Client: Which surface of the target does this minibinder cover? The target is a YesN/AraC family two-component response regulator from Moryella indoligenes, possibly just one domain of it.

Target sequence: MYHMMKLDVIDYLLKPFHREDLEMSIQKARLKLHFLNREEEKQLLLSERELGVKNSLVREAVSYVREHYAEEISSVRMAEHLNISAAYFCRIFKKETGYTFSQYLVNYRIHIAAGMLANFDLRISEVAAQVGIVDSNYFSQLFKRIMGVTPTEYQNEKGHLF

Starting binder, 88 residues: MPRTRLTGPRVVRIRNARTGEERPINLHPYRDAIILMFPQAESGGAPDFAMVSSVEEARAFLERIRSSFPYDEESAERFLEVVREAFA

The two are predicted to dock like this:
Amino acid sequence: MYHMMKLDVIDYLLKPFHREDLEMSIQKARLKLHFLNREEEKQLLLSERELGVKNSLVREAVSYVREHYAEEISSVRMAEHLNISAAYFCRIFKKETGYTFSQYLVNYRIHIAAGMLANFDLRISEVAAQVGIVDSNYFSQLFKRIMGVTPTEYQNEKGHLF
Amino acid sequence: MPRTRLTGPRVVRIRNARTGEERPINLHPYRDAIILMFPQAESGGAPDFAMVSSVEEARAFLERIRSSFPYDEESAERFLEVVREAFA
């Protein structure tokens, strides 16, 4: 009697756990994807102080991007601005931020563009130009890669997809 | 036919009167208006956006950010002068 009751409890727990484990795994994957996208957005919008960047040259580069993202800038020009070699700049920038300079700049531009599209009814090609991405087809590809939806979809929902 | 006298994106720094911190207002010409973008003071906060078609609307934008960023009058007037010139 006691032995059979233990087996019944084990069978009961195993059966619900199988289905609940699958549902939990799916829900956990959804939450992870959601938090990953939001965390990446928060990191790119942080000030240089809030990023915890210790290297003063990298802090200056981040600050420069936040003011001048709409202009044409490159890692080579940034290194010239900082009076260091391009190789050294690229190494320290990636070490301190986790991004290449071009990746950082593109991600920042796309997030600013997303803010514009969420707030206003704008032409996609004009927004792209305003954030420094002159090729509107390339802009749409980058936007979808980073934001998960097209610029038009994002604008139509006023950013509510997140 | 020009919509504003801004030829491209521009930045004007405004200064916190209490802390001395300077922060950019980005100005993006858009047709007959200017899109203003102001980064939030707090970590991870969404930027403030406004589309303005006059100095009066730009002044209203400044009033909106005043509670979170108490800017000094001199830097606010520099910003408004840039907007005024853009709509001249």

Consultant: It covers a patch of helices and loops, running from the target's Glu67 and Tyr69 across Met116, Phe120 and Leu122 to Glu126 and Gln130. The binder meets it mostly with strand residues. All structures and binding effects here are computed, not measured.

Client: Each step changes the best design so far, initially the starting binder. What does Pro9Arg + Tyr30Glu do?

Consultant: Predicted affinity is much lower. The binder's loop residue Pro9 rests on the target's Ala70. Tyr30, in the second strand, lies against the target's Leu122 and Glu126, hydrogen bonding to Glu126 and the Arg123 backbone. The variant has no reliable pose. Glutamate might be repelled by Glu126, but either replacement could be responsible.

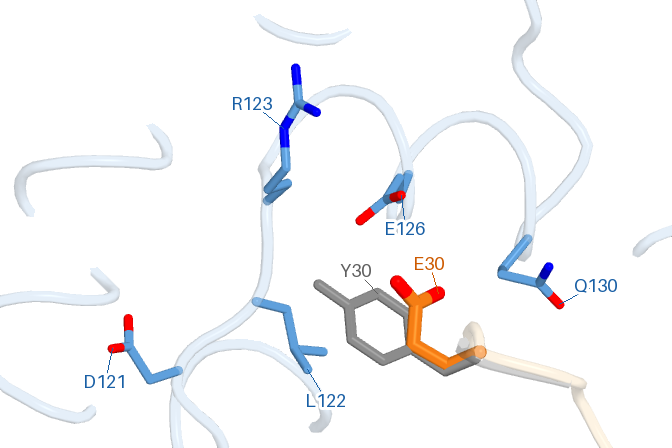
Tyr30Glu overlaid on the earlier pose near Leu122, Arg123 and Glu126, with the old side chain gray, the new one orange and target residues blue. These views use one predicted model apiece and draw its polar contacts as dashes; some don't hold up in repeat predictions, and the text doesn't count them.

Client: What about Arg13Lys + Pro47Glu?

Consultant: Predicted affinity is about the same. Lysine, also positive, preserves the first strand's salt bridge to the target's Glu67. In a loop, Pro47 only grazes the target's Ile112, whereas glutamate hydrogen bonds to its His111. The binder's Glu42 gains a salt bridge to the target's Arg49, while Met37 loses contact with the target's Tyr69. These changes bring no net gain.

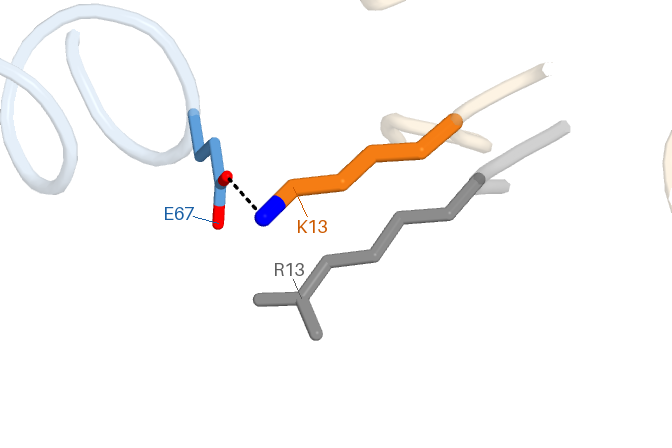
Arg13Lys beside the target's Glu67.

Client: How does Pro9Gln + Phe49Ser fare?

Consultant: It is a poorer predicted binder. Phe49, in the fourth strand, covers the target's Gly115, Met116, Asn119 and Phe120. Small, polar serine probably cannot fill that space, but the pose is uncertain, and replacing the proline against the target's Ala70 may also matter.

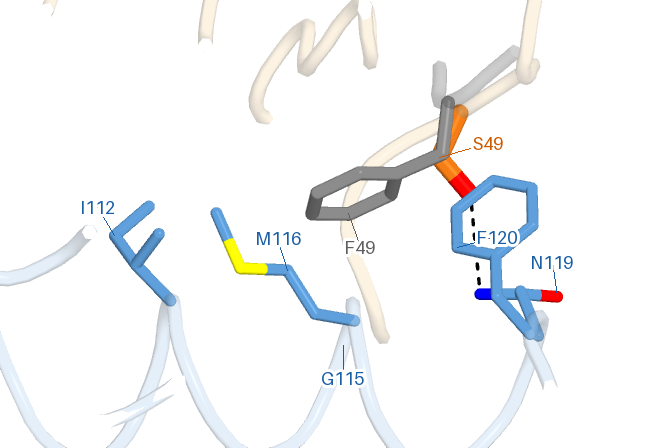
Phe49Ser with the target's Gly115, Met116, Asn119 and Phe120.

Client: And Tyr30Leu + Ser43Asp?

Consultant: Predicted affinity is far lower, and no dependable pose emerges. The loop residue Ser43 has no steady target contact to lose. Suspicion falls on position 30, since leucine cannot supply tyrosine's side-chain hydrogen bonds, though the added charge at 43 is not ruled out.

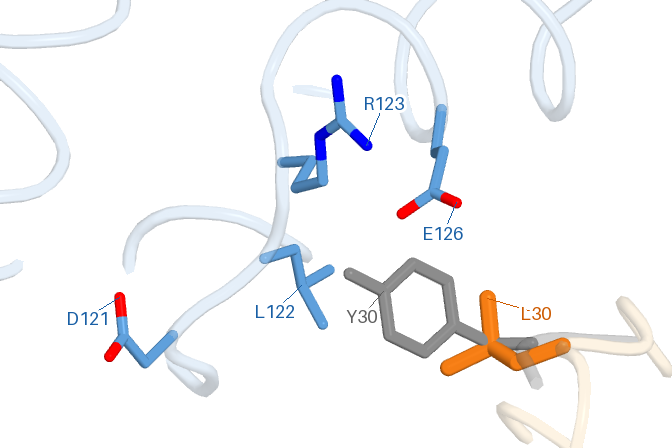
Tyr30Leu overlaid on the earlier pose near the target's Leu122, Arg123 and Glu126.

Client: What happens with Arg13Ser + Phe49Met?

Consultant: The pair makes a poorer predicted binder. Serine gives up the salt bridge to the target's Glu67. Methionine still touches the target's Gly115 and Phe120, but no longer Met116 or Asn119, and the binder shifts. Lost charge pairing and reduced packing are both plausible causes.

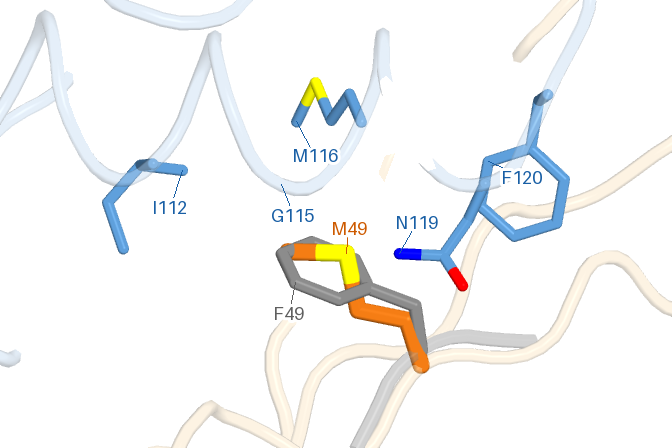
Phe49Met with the target's Gly115, Met116, Asn119 and Phe120.

Client: What does Pro24Leu do alone?

Consultant: Predicted affinity is lower. Pro24, in the second strand, sits against the target's Glu67; leucine meets Arg66 instead, and the pose moves. The binder's Asn26 and Met37 both lose their packing against the target's Tyr69, and His28 loses its hydrogen bond to the target's Gln130 backbone. Compact, rigid proline may help align these contacts.

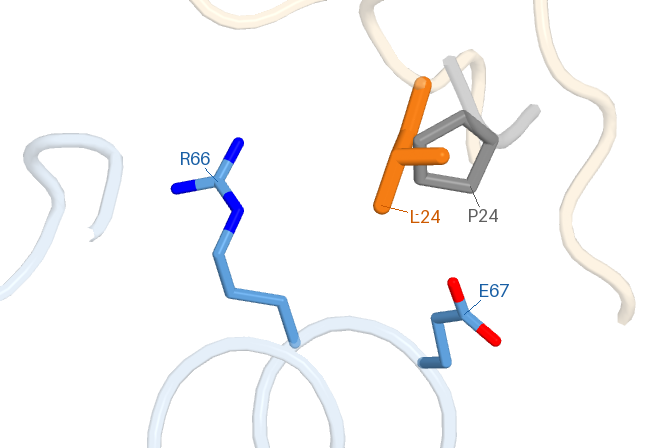
Pro24Leu near the target's Arg66 and Glu67.

Client: And Pro24Gln + Arg31Glu?

Consultant: That is a much poorer predicted binder, with no trustworthy pose. The loop residue Arg31 forms a salt bridge with the target's Glu126, although it also lies near the target's positive Arg123. Reversing its charge could turn that bridge into repulsion, but the simultaneous loss of Pro24 prevents assigning blame.

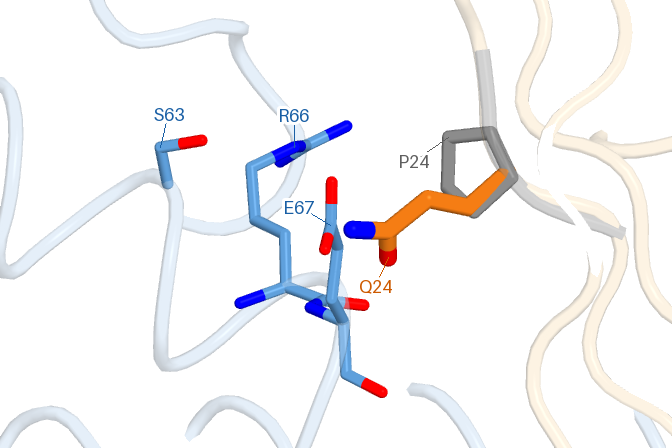
Pro24Gln overlaid on the earlier pose near the target's Ser63, Arg66 and Glu67.

Client: How about Glu21Phe + Glu42Leu?

Consultant: There is little change in predicted affinity. Neither glutamate contacts the target steadily. Phenylalanine, in the second strand, makes no steady contact either, while the loop leucine settles against the target's Arg66 in a shifted pose. The extra hydrophobic surface brings no evident benefit.

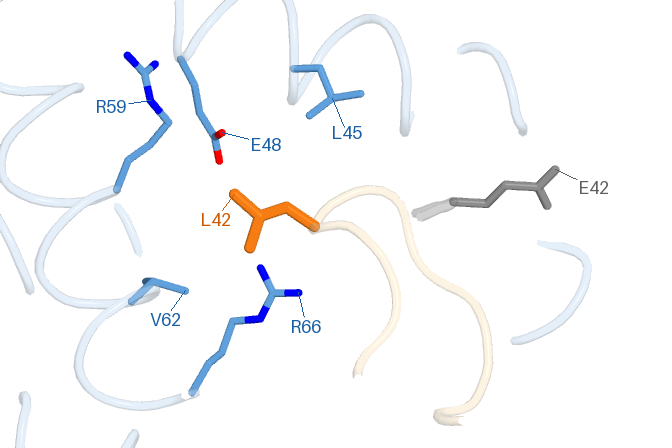
Glu42Leu near the target's Leu45, Val62 and Arg66, with the old binder overlaid on the new pose.

Client: What does Asn26His do?

Consultant: Predicted affinity is higher, making this the best design so far. Asn26, in the second strand, hydrogen bonds to the target's Glu67 backbone and touches Tyr69. Histidine bonds to the Arg66 backbone instead and lies against both Glu67 and Tyr69. Its ring probably helps by adding packing surface while still offering a hydrogen bond.

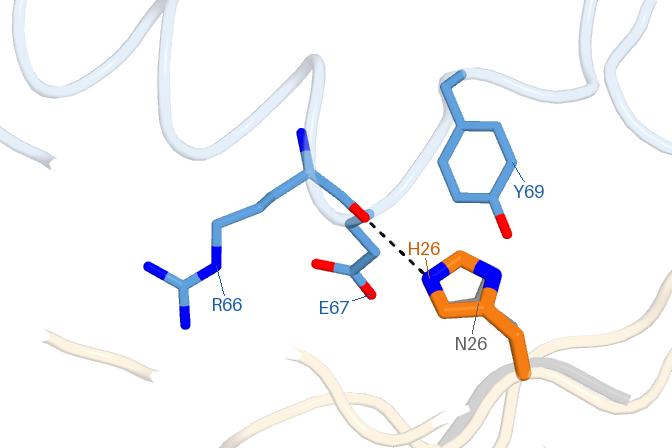
Asn26His near the target's Arg66, Glu67 and Tyr69, with the old binder overlaid on the new pose.

Client: With His26 carried forward, what about Pro29Tyr + Tyr30His?

Consultant: Predicted affinity is much lower. Position 29, in the second strand, keeps its backbone hydrogen bond to the target's Gln130. His30 still touches the target's Leu122 and Glu126 but makes neither of tyrosine's hydrogen bonds. The pose also shifts, and Pro9 leaves the target's Ala70. This step cannot separate the two replacements.

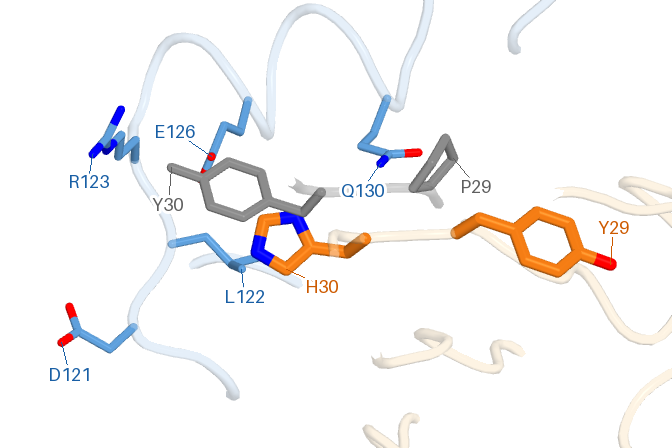
Pro29Tyr + Tyr30His near the target's Leu122, Arg123, Glu126 and Gln130.

Client: And Tyr30His by itself?

Consultant: It too is a far poorer predicted binder, so this replacement alone suffices for a large loss. Histidine retains only the packing against the target's Leu122, without the bonds to Glu126 and the Arg123 backbone. The position seems to need tyrosine's reach and hydroxyl, which would also fit the glutamate and leucine variants.

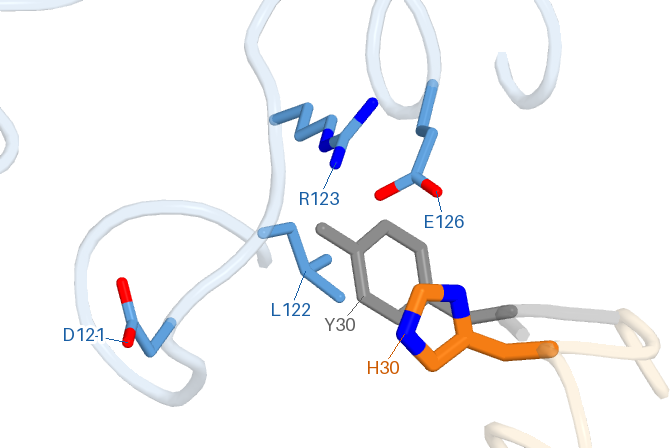
Tyr30His near the target's Leu122, Arg123 and Glu126.

Client: What comes of Met37Leu + Met51Ala?

Consultant: Predicted affinity is far lower. Met37, in the third strand, spans the target's Tyr69 and Ile112; leucine reaches only Ile112. In the fourth strand, alanine still touches the target's Phe120, as Met51 does, but offers less surface. The pose shifts. Shorter side chains may leave the interface underfilled, though their separate effects are unknown.

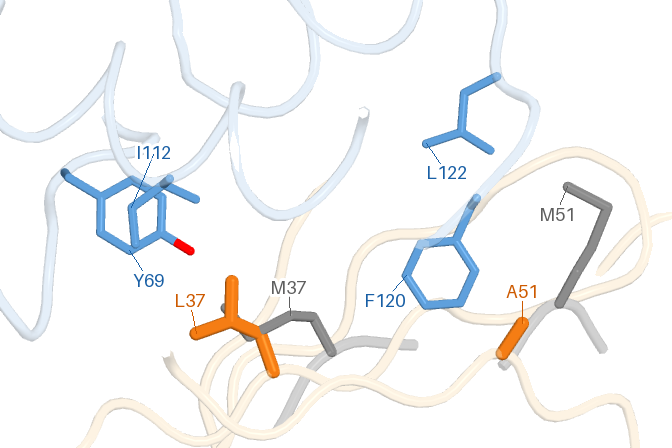
Met37Leu + Met51Ala with the target's Tyr69, Ile112, Phe120 and Leu122.

Client: How does Pro47Tyr turn out?

Consultant: It is a poorer predicted binder. Proline just brushes the target's His111 and Ile112, while tyrosine packs against Ile112 and hydrogen bonds to the target's Tyr108. The binder's Ser43 also gains contacts with the target's Glu48 and Arg49. However, the pose moves and Met37 loses the target's Tyr69. The new contacts may come at the expense of the overall fit.

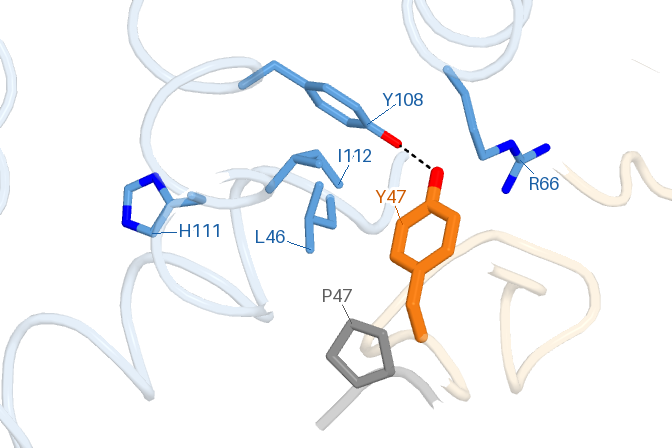
Pro47Tyr near the target's Tyr108, His111 and Ile112.

Client: What about Pro29Tyr + Met37Gln?

Consultant: Predicted affinity is higher, and this becomes the best design so far. Tyr29 keeps the backbone bond to the target's Gln130. Glutamine, unbranched like methionine, preserves packing against the target's Tyr69 and Ile112 and adds a hydrogen bond to Tyr69. As the pose shifts, His26 trades its bond to the target's Arg66 backbone for one to the Glu67 backbone. His28 loses its packing against Tyr69 and its bond to the Gln130 backbone. Glutamine's new bond is a plausible explanation, but neither replacement is tested alone.

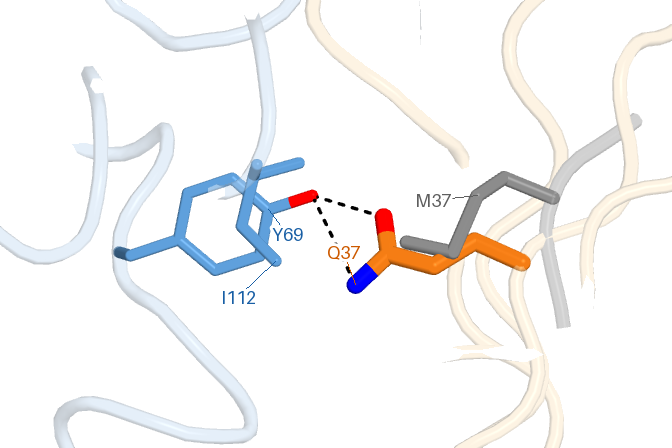
Met37Gln beside the target's Tyr69 and Ile112.

Client: Keeping both, what does Leu6Tyr + Ala46Gly do?

Consultant: Predicted affinity is essentially unchanged. Both positions lie in loops. Leu6 grazes the target's Ala129, whereas tyrosine packs against Ala129 and Gln130 and hydrogen bonds to their backbones. Glycine, like alanine, only skims the target's Leu45. The contacts don't explain why nothing is gained.

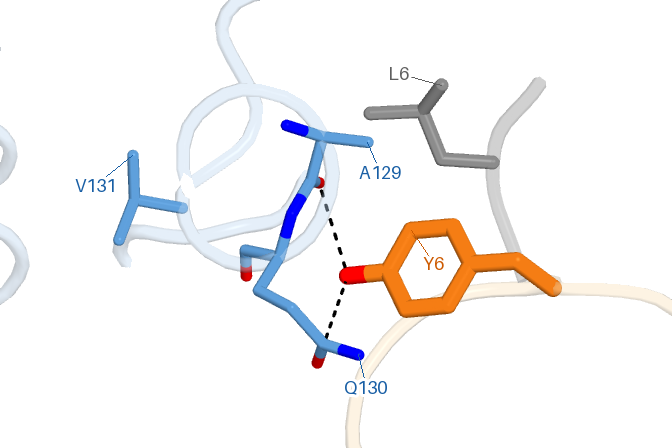
Leu6Tyr near the target's Ala129, Gln130 and Val131, with the old binder overlaid on the new pose.

Client: And His28Asn?

Consultant: The result is a much poorer predicted binder, whose pose cannot be placed reliably. His28, in the second strand, hydrogen bonds to the target's Tyr69 and Gln130 while resting against Met116 and Gln130. Asparagine can form hydrogen bonds too, but probably lacks the reach and ring surface to link these residues.

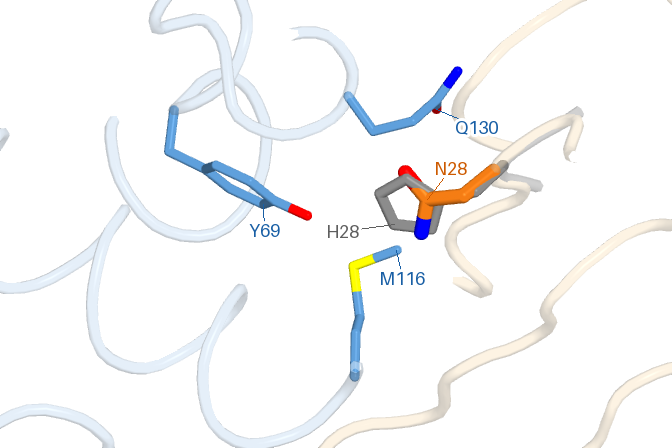
His28Asn overlaid on the earlier pose near the target's Tyr69, Met116 and Gln130.

Client: What is the effect of Arg5Asn?

Consultant: Predicted affinity stays about level. Neither side chain at this loop position contacts the target steadily, so the charge there appears dispensable.

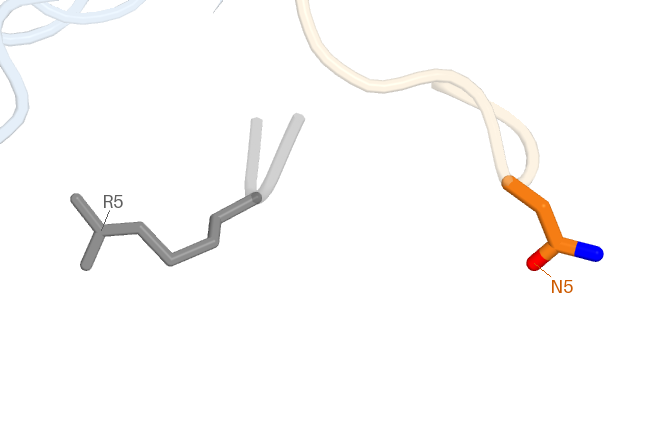
Arg5Asn with the old binder overlaid on the new pose and no target residue close enough to draw.

Client: And Val11Thr?

Consultant: Predicted affinity is lower. Val11, in the first strand, packs against the target's Glu67, which threonine hardly touches. The binder's His26 also switches its hydrogen bond from the Glu67 backbone back to that of Arg66. Threonine is similar in size, so exchanging a methyl for a hydroxyl probably weakens a useful nonpolar contact.

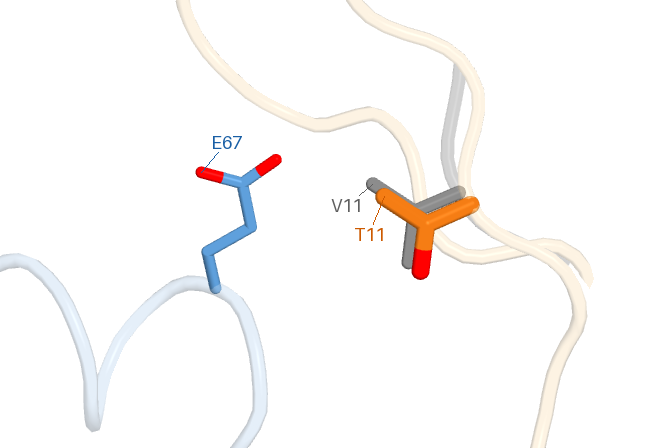
Val11Thr beside the target's Glu67.

Client: Which design is best overall?

Consultant: The one carrying Asn26His + Pro29Tyr + Met37Gln. Its predicted affinity is much higher than the starting binder's, and its interface is modelled with confidence.

Final sequence: MPRTRLTGPRVVRIRNARTGEERPIHLHYYRDAIILQFPQAESGGAPDFAMVSSVEEARAFLERIRSSFPYDEESAERFLEVVREAFA

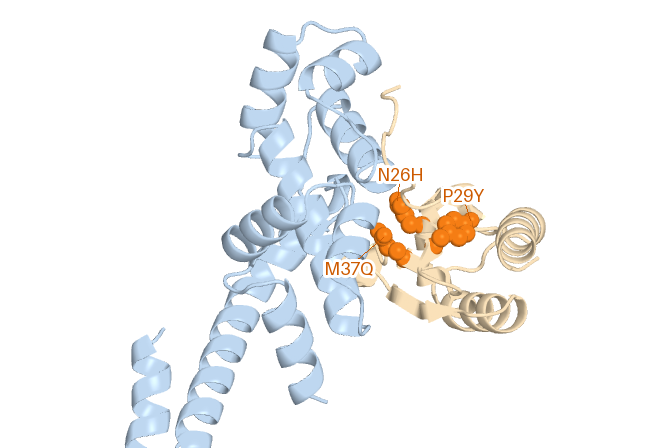
The final complex, with the target pale blue, the binder pale orange and side chains that differ from the start as orange spheres.

Client: So what does this target want from a binder?

Consultant: The predictions favor rings that both pack and hydrogen bond along the binder's second strand: His26 at the target's Glu67 and Tyr69, His28 linking Tyr69 and Gln130, and Tyr30 reaching Leu122, Arg123 and Glu126. Around the target's Glu67, they favor nonpolar Val11 and compact Pro24.

Evidence from paired replacements is less certain. It supports positive residues at binder positions 13 and 31, facing the target's Glu67 and Glu126, and a long side chain such as glutamine at 37, alongside Tyr29, to span the target's Tyr69 and Ile112. It also supports keeping bulky, hydrophobic Phe49 and Met51, which join Ile35 around the target's Phe120.

Avoid shortening the binder's side chains at 28 and 30, placing acids opposite the target's Glu126, or putting a bulky ring at binder position 47. Extra loop contacts bring no predicted gain here, so the predictions favor refining the strand contacts while preserving their fit.